Reading a nanobody interface, one substitution at a time

The target is a PepSY domain-containing protein from Pseudomonadaceae.

Target sequence: MHKNPLMLAGMLLMSGTVFAADTPGADWITLEEAAAKARQAGYTQLHALEADDGKWQGEGLKADGRKYEFHIDPRSGTVIKDKLD

Starting nanobody, numbered sequentially along the chain: DVQLVESGGGLVQAGGSLRVSCAASGRTFSLYAMGWFRQAPGKEREFVAAIYLSVDVTYYADSVKGRFTISRDSAKNTVYLQMNSLKPEDTAVYYCAAVSRQINTLKRFIEGVDYWGQGTQVTVSS

All structures and outcomes here are computed, so they reflect a model's prediction of binding rather than any measurement.

Q: What does V99I, in the nanobody's CDR3, do to the starting design?

A: Predicted binding is essentially unchanged. The model cannot place the nanobody reliably with either valine or the slightly larger isoleucine. The starting design remains the parent, the design each candidate is made from and compared with.

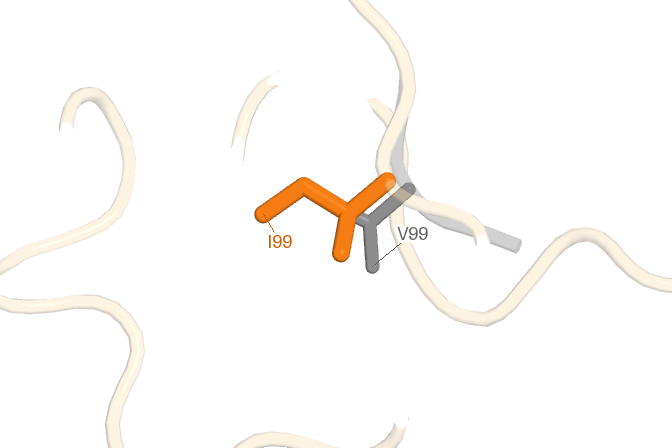
V99I, with no target residue close enough to draw; in close-ups the old side chain is gray, the new one orange and target residues blue. Throughout, dashed lines are the polar contacts of just the one model drawn; the text counts only contacts that most of the models share.

Q: How does a candidate with Y52F and V57P in CDR2 fare?

A: It ranks lower and is set aside. One substitution removes a hydroxyl and the other constrains the backbone, but neither design docks convincingly, so contacts cannot explain the decline.

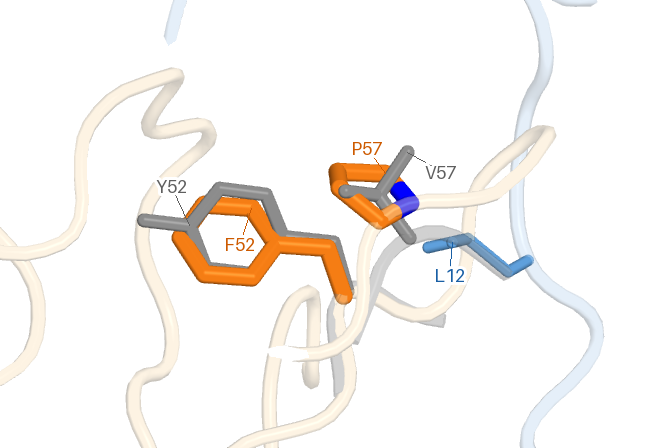
Y52F and V57P, with target Leu12.

Q: What follows from N104T and T105L in CDR3?

A: The candidate ranks about level with the parent, which stays. Making this stretch less polar leaves the nanobody's placement uncertain.

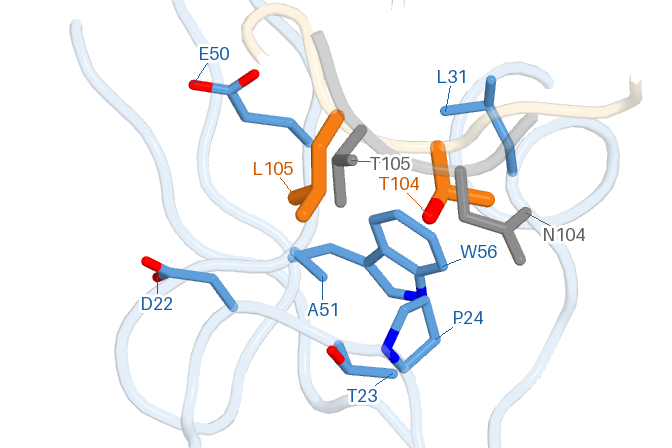
N104T and T105L, with target residues including Pro24, Glu50, Ala51 and Trp56.

Q: What about Y32F in CDR1, Y59R in CDR2 and L106Y in CDR3 together?

A: This candidate is expected to be a weaker binder and is dropped. With no trustworthy binding mode before or after, the loss cannot be traced to any one substitution.

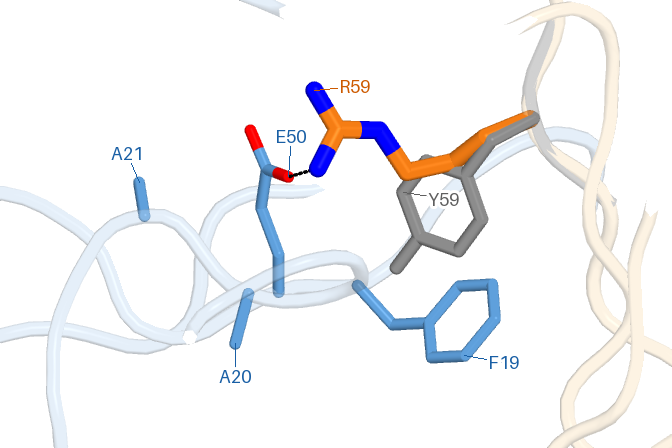
Y59R, with target Phe19, Ala20, Ala21 and Glu50.

Q: What happens with Y52I in CDR2?

A: The candidate is predicted to bind far more tightly and becomes the parent. A defined complex now emerges, with the nanobody's Ile52 resting against Leu31 on the target's helix. A compact, branched hydrocarbon probably fits beside that leucine better than a long aromatic ring does.

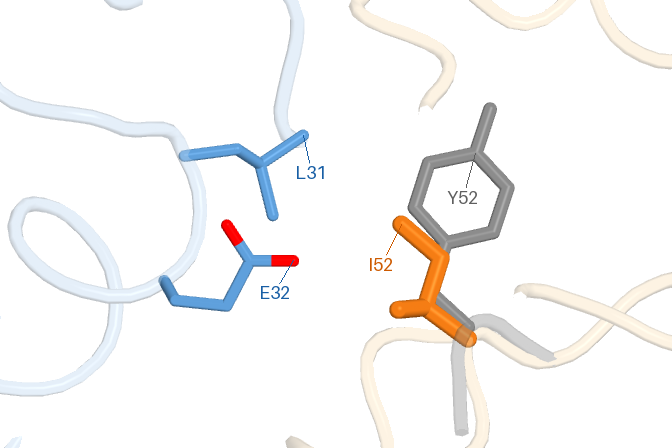
Y52I, with target Leu31 and Glu32.

Q: How do Y32I in CDR1 and L106I and I110T in CDR3 affect this parent?

A: They are predicted to weaken binding greatly and are discarded. The nanobody's Tyr32 lies against target Glu32 and hydrogen-bonds to it, whereas isoleucine makes no lasting contact. Nanobody position 106 trades its backbone hydrogen bond to target Glu50 for a glancing touch, and position 110 loses a faint contact with target Met7.

The nanobody also shifts, so that its Thr58 no longer bonds to target His47 and its Asn104 leaves target Trp56. The damage is widespread, and no single substitution can be blamed.

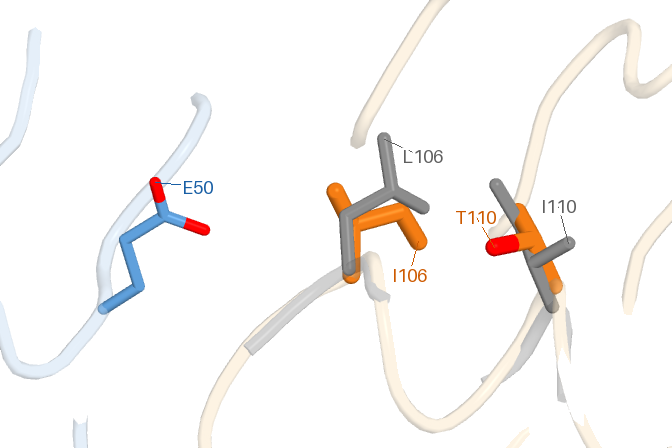
L106I and I110T, with target Glu50.

Q: What is the effect of Q102I in CDR3?

A: The candidate ranks far lower, so the parent stands. The nanobody's Gln102 only grazes target Glu32, while Ile102 nestles against target Leu46, His47, Ala48 and Leu49 and forms a main-chain hydrogen bond with that Leu49.

These contacts, however, belong to a different binding orientation. CDR2 occupies this patch in the parent, so the gain for one residue probably costs a better overall arrangement.

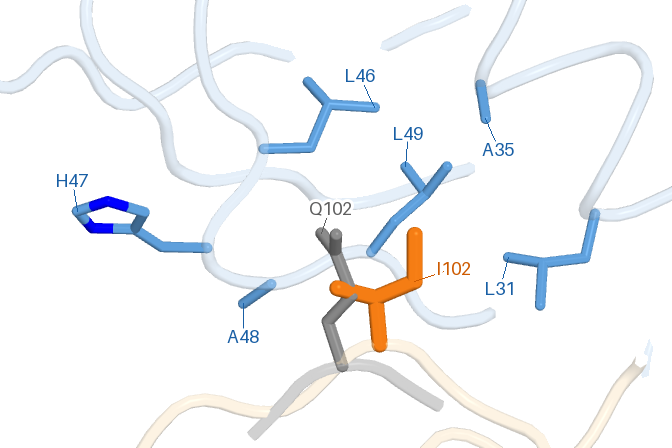
Q102I, with target Leu31, Ala35 and Leu46 through Leu49.

Q: Where do S100R and R108Q in CDR3 leave the design?

A: They are predicted to strengthen binding, and both pass into the new parent. Nanobody position 100 has no persistent target contact as serine or arginine, and Gln108 gives up the hydrogen bond that Arg108 makes to target Thr23. The contacts do not explain the gain, and neither substitution can be credited alone.

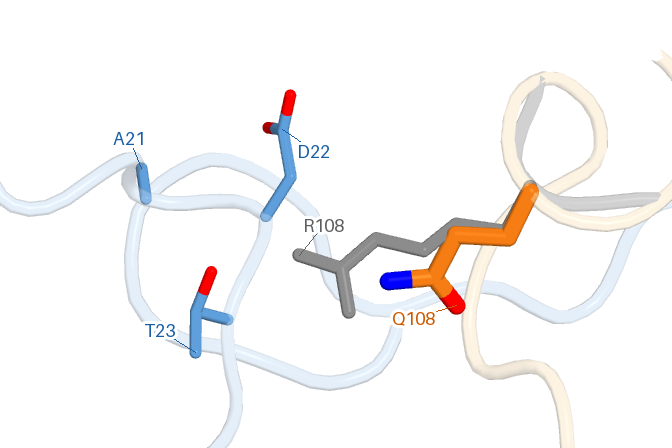
R108Q, with target Ala21, Asp22 and Thr23.

Q: What does Y32F do by itself?

A: Predicted binding hardly moves, and the parent keeps its tyrosine. The nanobody's Phe32 still leans on target Glu32 but lacks the hydroxyl for a hydrogen bond, while its Ser54 gains a bond to that glutamate. The hydroxyl seems dispensable, perhaps because the serine compensates.

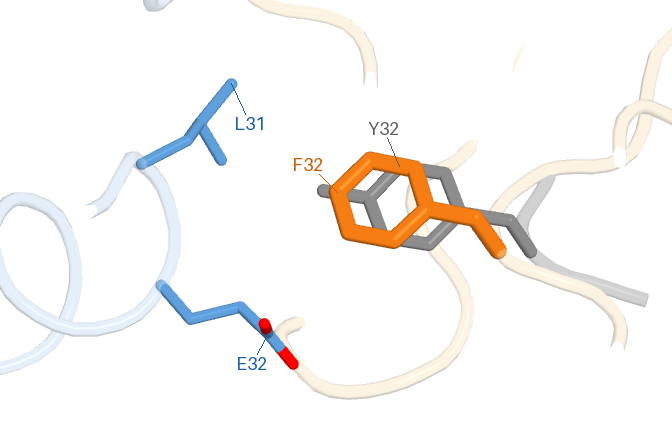
Y32F, with target Leu31 and Glu32.

Q: How does V57L in CDR2 compare with the parent?

A: It is expected to be a much weaker binder and is not kept. The nanobody's Val57 sits against target Leu46 and Leu49, and leucine reaches target Leu31 and His47 as well. Touching more is not the same as fitting better: the longer side chain may crowd a space suited to valine, and it also favors an extended backbone less strongly.

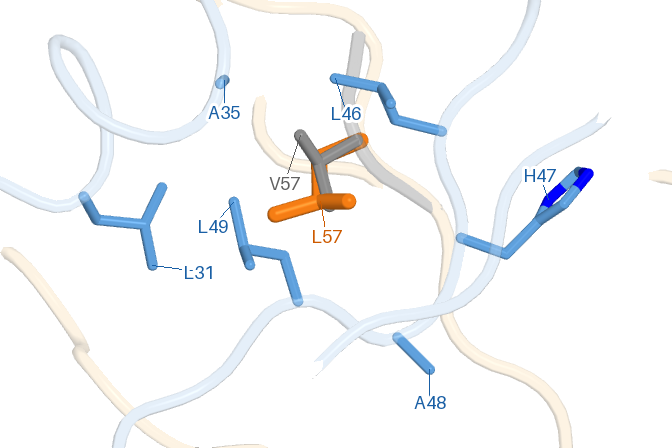
V57L, with target Leu31, Ala35 and Leu46 through Leu49.

Q: What comes of combining Y32F with D56Q and Y59G in CDR2?

A: The candidate is predicted to bind far more weakly and is dropped. The model can no longer settle on a complex. In the parent, the nanobody's Asp56 brushes target Arg39 and Leu46, while its Tyr59 covers target Ala48 and Leu49 and hydrogen-bonds to the latter's backbone. Since Y32F is tolerated alone, suspicion falls on the CDR2 substitutions, especially the glycine, which removes a whole side chain.

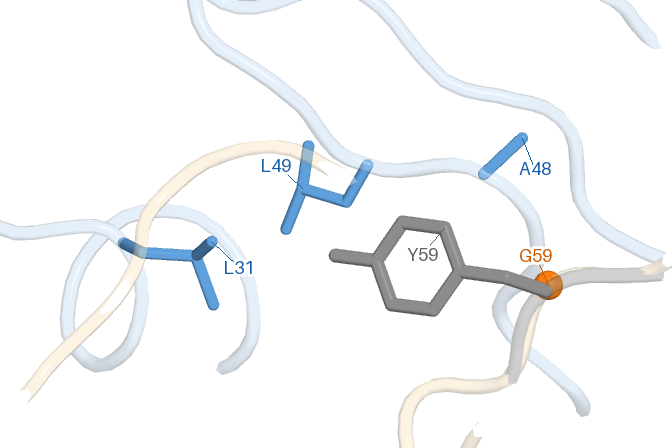
Y59G, with target Leu31, Ala48 and Leu49.

Q: And S54Y, T58N and Y59G, all in CDR2?

A: This candidate ranks far below the parent, which is retained, and it has no dependable binding mode. The parent's Ser54 only skims target Glu32, but its Thr58 pairs backbone to backbone with target Leu46 and Ala48, with further hydrogen bonds to target His47 and the Leu46 backbone. Asparagine and glycine are both poor strand formers and could undermine this pairing, though the bulky Tyr54 may contribute too.

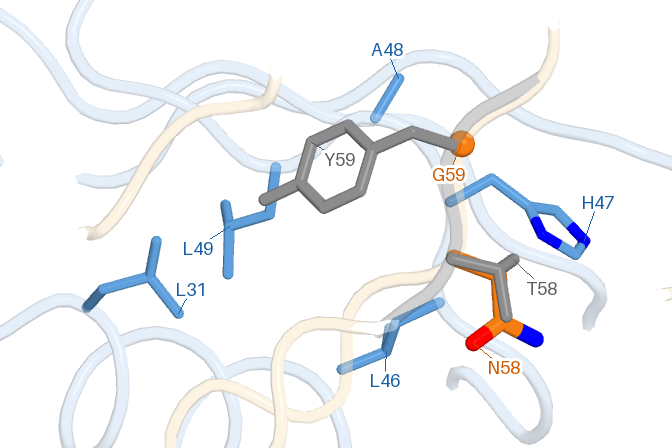
T58N and Y59G, with target Leu31 and Leu46 through Leu49.

Q: How do D56I, T58S and Y59R in CDR2 turn out?

A: Together they are predicted to weaken binding severely, and none is kept. Again the nanobody's placement becomes uncertain. Isoleucine removes a negative charge near target Arg39, serine keeps threonine's hydroxyl without its branching, and arginine puts a flexible, charged chain where a ring covered target Ala48 and Leu49. Any of these could matter.

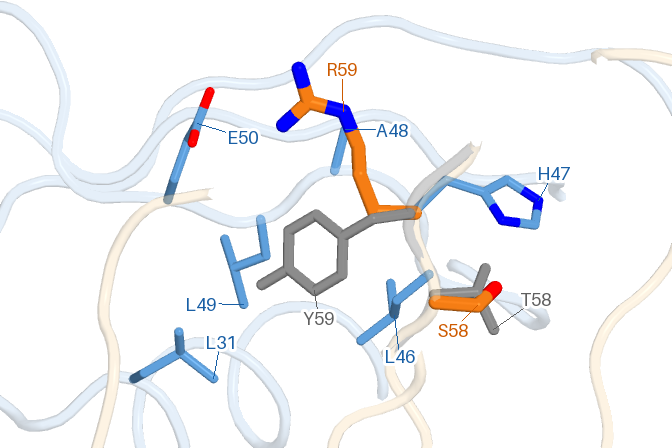
T58S and Y59R, with target Leu31 and Leu46 through Glu50.

Q: What does S54L do in CDR2?

A: The candidate ranks lower, and serine stays. Both residues make only marginal contact with target Glu32, so the contacts say little. Plausibly, a nonpolar side chain is a poor neighbor for a carboxylate.

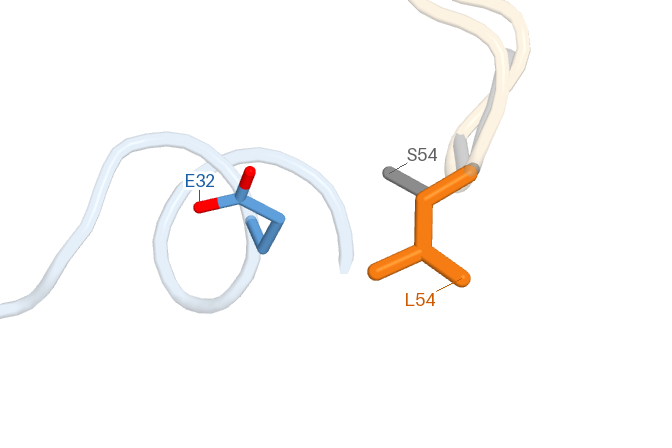
S54L, with target Glu32.

Q: What is the result of Y32N in CDR1?

A: The candidate is predicted to bind more weakly and is passed over. The nanobody's Asn32 scarcely reaches target Glu32, and although its Ser54 and Gln102 gain hydrogen bonds to that glutamate, they do not make up the difference. Since phenylalanine is tolerated here, the ring appears to matter more than the hydrogen bond.

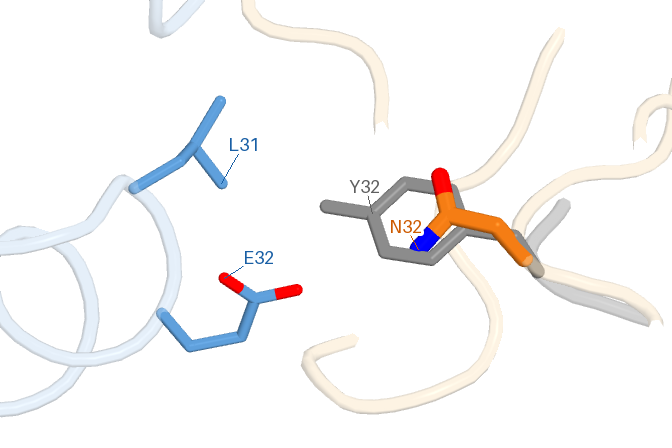
Y32N, with target Leu31 and Glu32.

Q: What happens with Y59V alone?

A: The candidate is expected to be a far weaker binder, and the parent is unchanged. This substitution is enough to cost the model its well-defined complex. Valine is hydrophobic and suits a strand, but it is probably too short to cover target Ala48 and Leu49, and it has no hydroxyl to offer the target backbone. Losing the nanobody's Tyr59 could therefore also account for the collapses seen with glycine and arginine there.

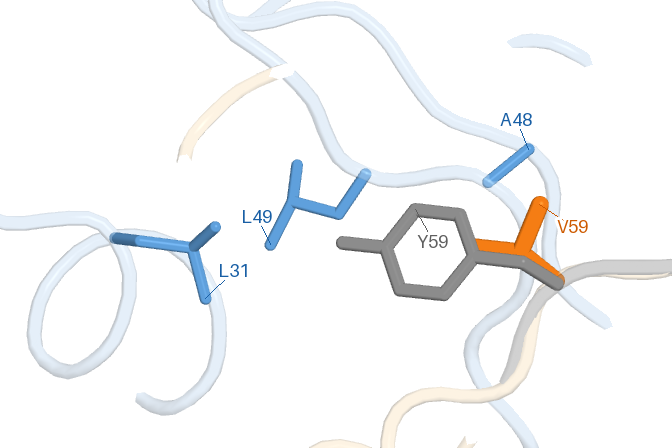
Y59V, with target Leu31, Ala48 and Leu49.

Q: What does I52Y, a return to the original residue, do in this parent?

A: It ranks much lower, so isoleucine stays. Tyrosine still meets target Leu31, but the nanobody's Tyr32 stops lying against target Glu32 and its Thr58 loses the hydrogen bond to target His47. The larger ring seems to keep the surrounding residues from seating properly.

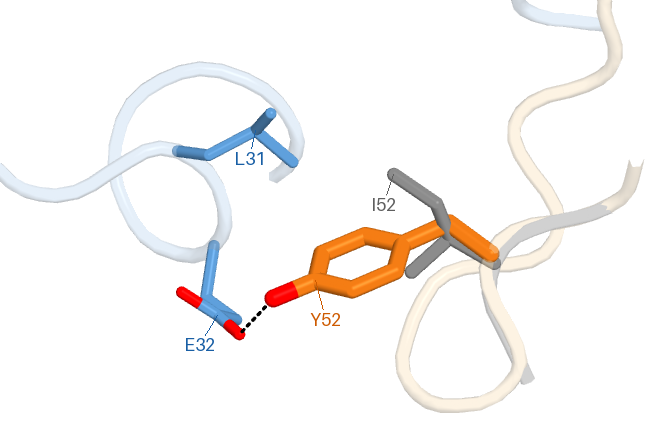
I52Y, with target Leu31 and Glu32.

Q: How does a candidate with S54R, V55I and T58Y in CDR2 fare?

A: It is predicted to bind more tightly and becomes the parent. The nanobody's Arg54 forms a salt bridge with target Glu32, which serine only skimmed. Its Ile55 keeps valine's contact with that glutamate and its backbone hydrogen bond to target Arg39, though not the contact with target Ala35. The backbone of nanobody Asp56 now bonds to that arginine too.

The nanobody's Tyr58 gives up threonine's side-chain hydrogen bonds but lays its ring against target Gln45 and His47, preserving the main-chain pairing with target Leu46 and Ala48. Charge pairing and broader packing are both plausible sources of the gain, but no substitution here is tested alone.

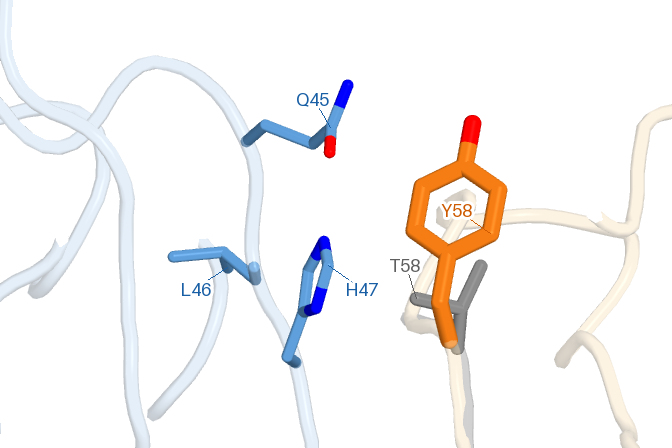
T58Y, with target Gln45, Leu46 and His47.

This design is the best overall. It carries Y52I, S54R, V55I, T58Y, S100R and R108Q, ranks far above the starting nanobody and has a confidently predicted interface.

Final sequence: DVQLVESGGGLVQAGGSLRVSCAASGRTFSLYAMGWFRQAPGKEREFVAAIILRIDVYYYADSVKGRFTISRDSAKNTVYLQMNSLKPEDTAVYYCAAVRRQINTLKQFIEGVDYWGQGTQVTVSS

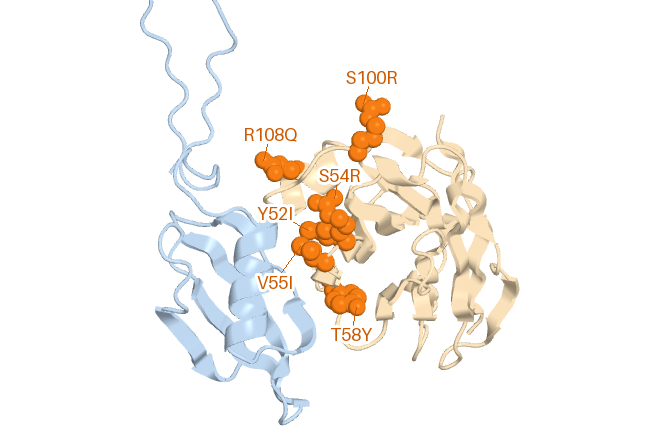
The final complex, with the target pale blue, the nanobody pale orange and side chains that differ from the start as orange spheres.

What the predictions favor against this target is an interface built mainly on CDR2. Facing the target's helix, they favor a compact, branched hydrophobe at nanobody position 52 against target Leu31, the best-supported single gain. The favored design also offers Arg54 and Ile55 to target Glu32, and backbone hydrogen bonds from positions 55 and 56 to target Arg39.

Along the target's stretch from Gln45 to Leu49, they favor a small valine at nanobody position 57, a residue at 58 that sustains backbone pairing, as threonine and tyrosine do, and tyrosine at 59 for its ring and hydroxyl. The nanobody's framework Tyr60 adds contact with target His47. In CDR3, Asn104 meets target Pro24 and Trp56 and pairs with the backbone of target Ala51, Thr105 rests on target Glu50 and Ala51, and the Leu106 backbone bonds to that glutamate.

On the nanobody, the predictions argue against tyrosine at 52, leucine at 54 or 57, replacing Tyr59, exchanging the ring at 32 for a small polar group, and isoleucine at 102, whose new contacts come with a different, lower-ranked orientation.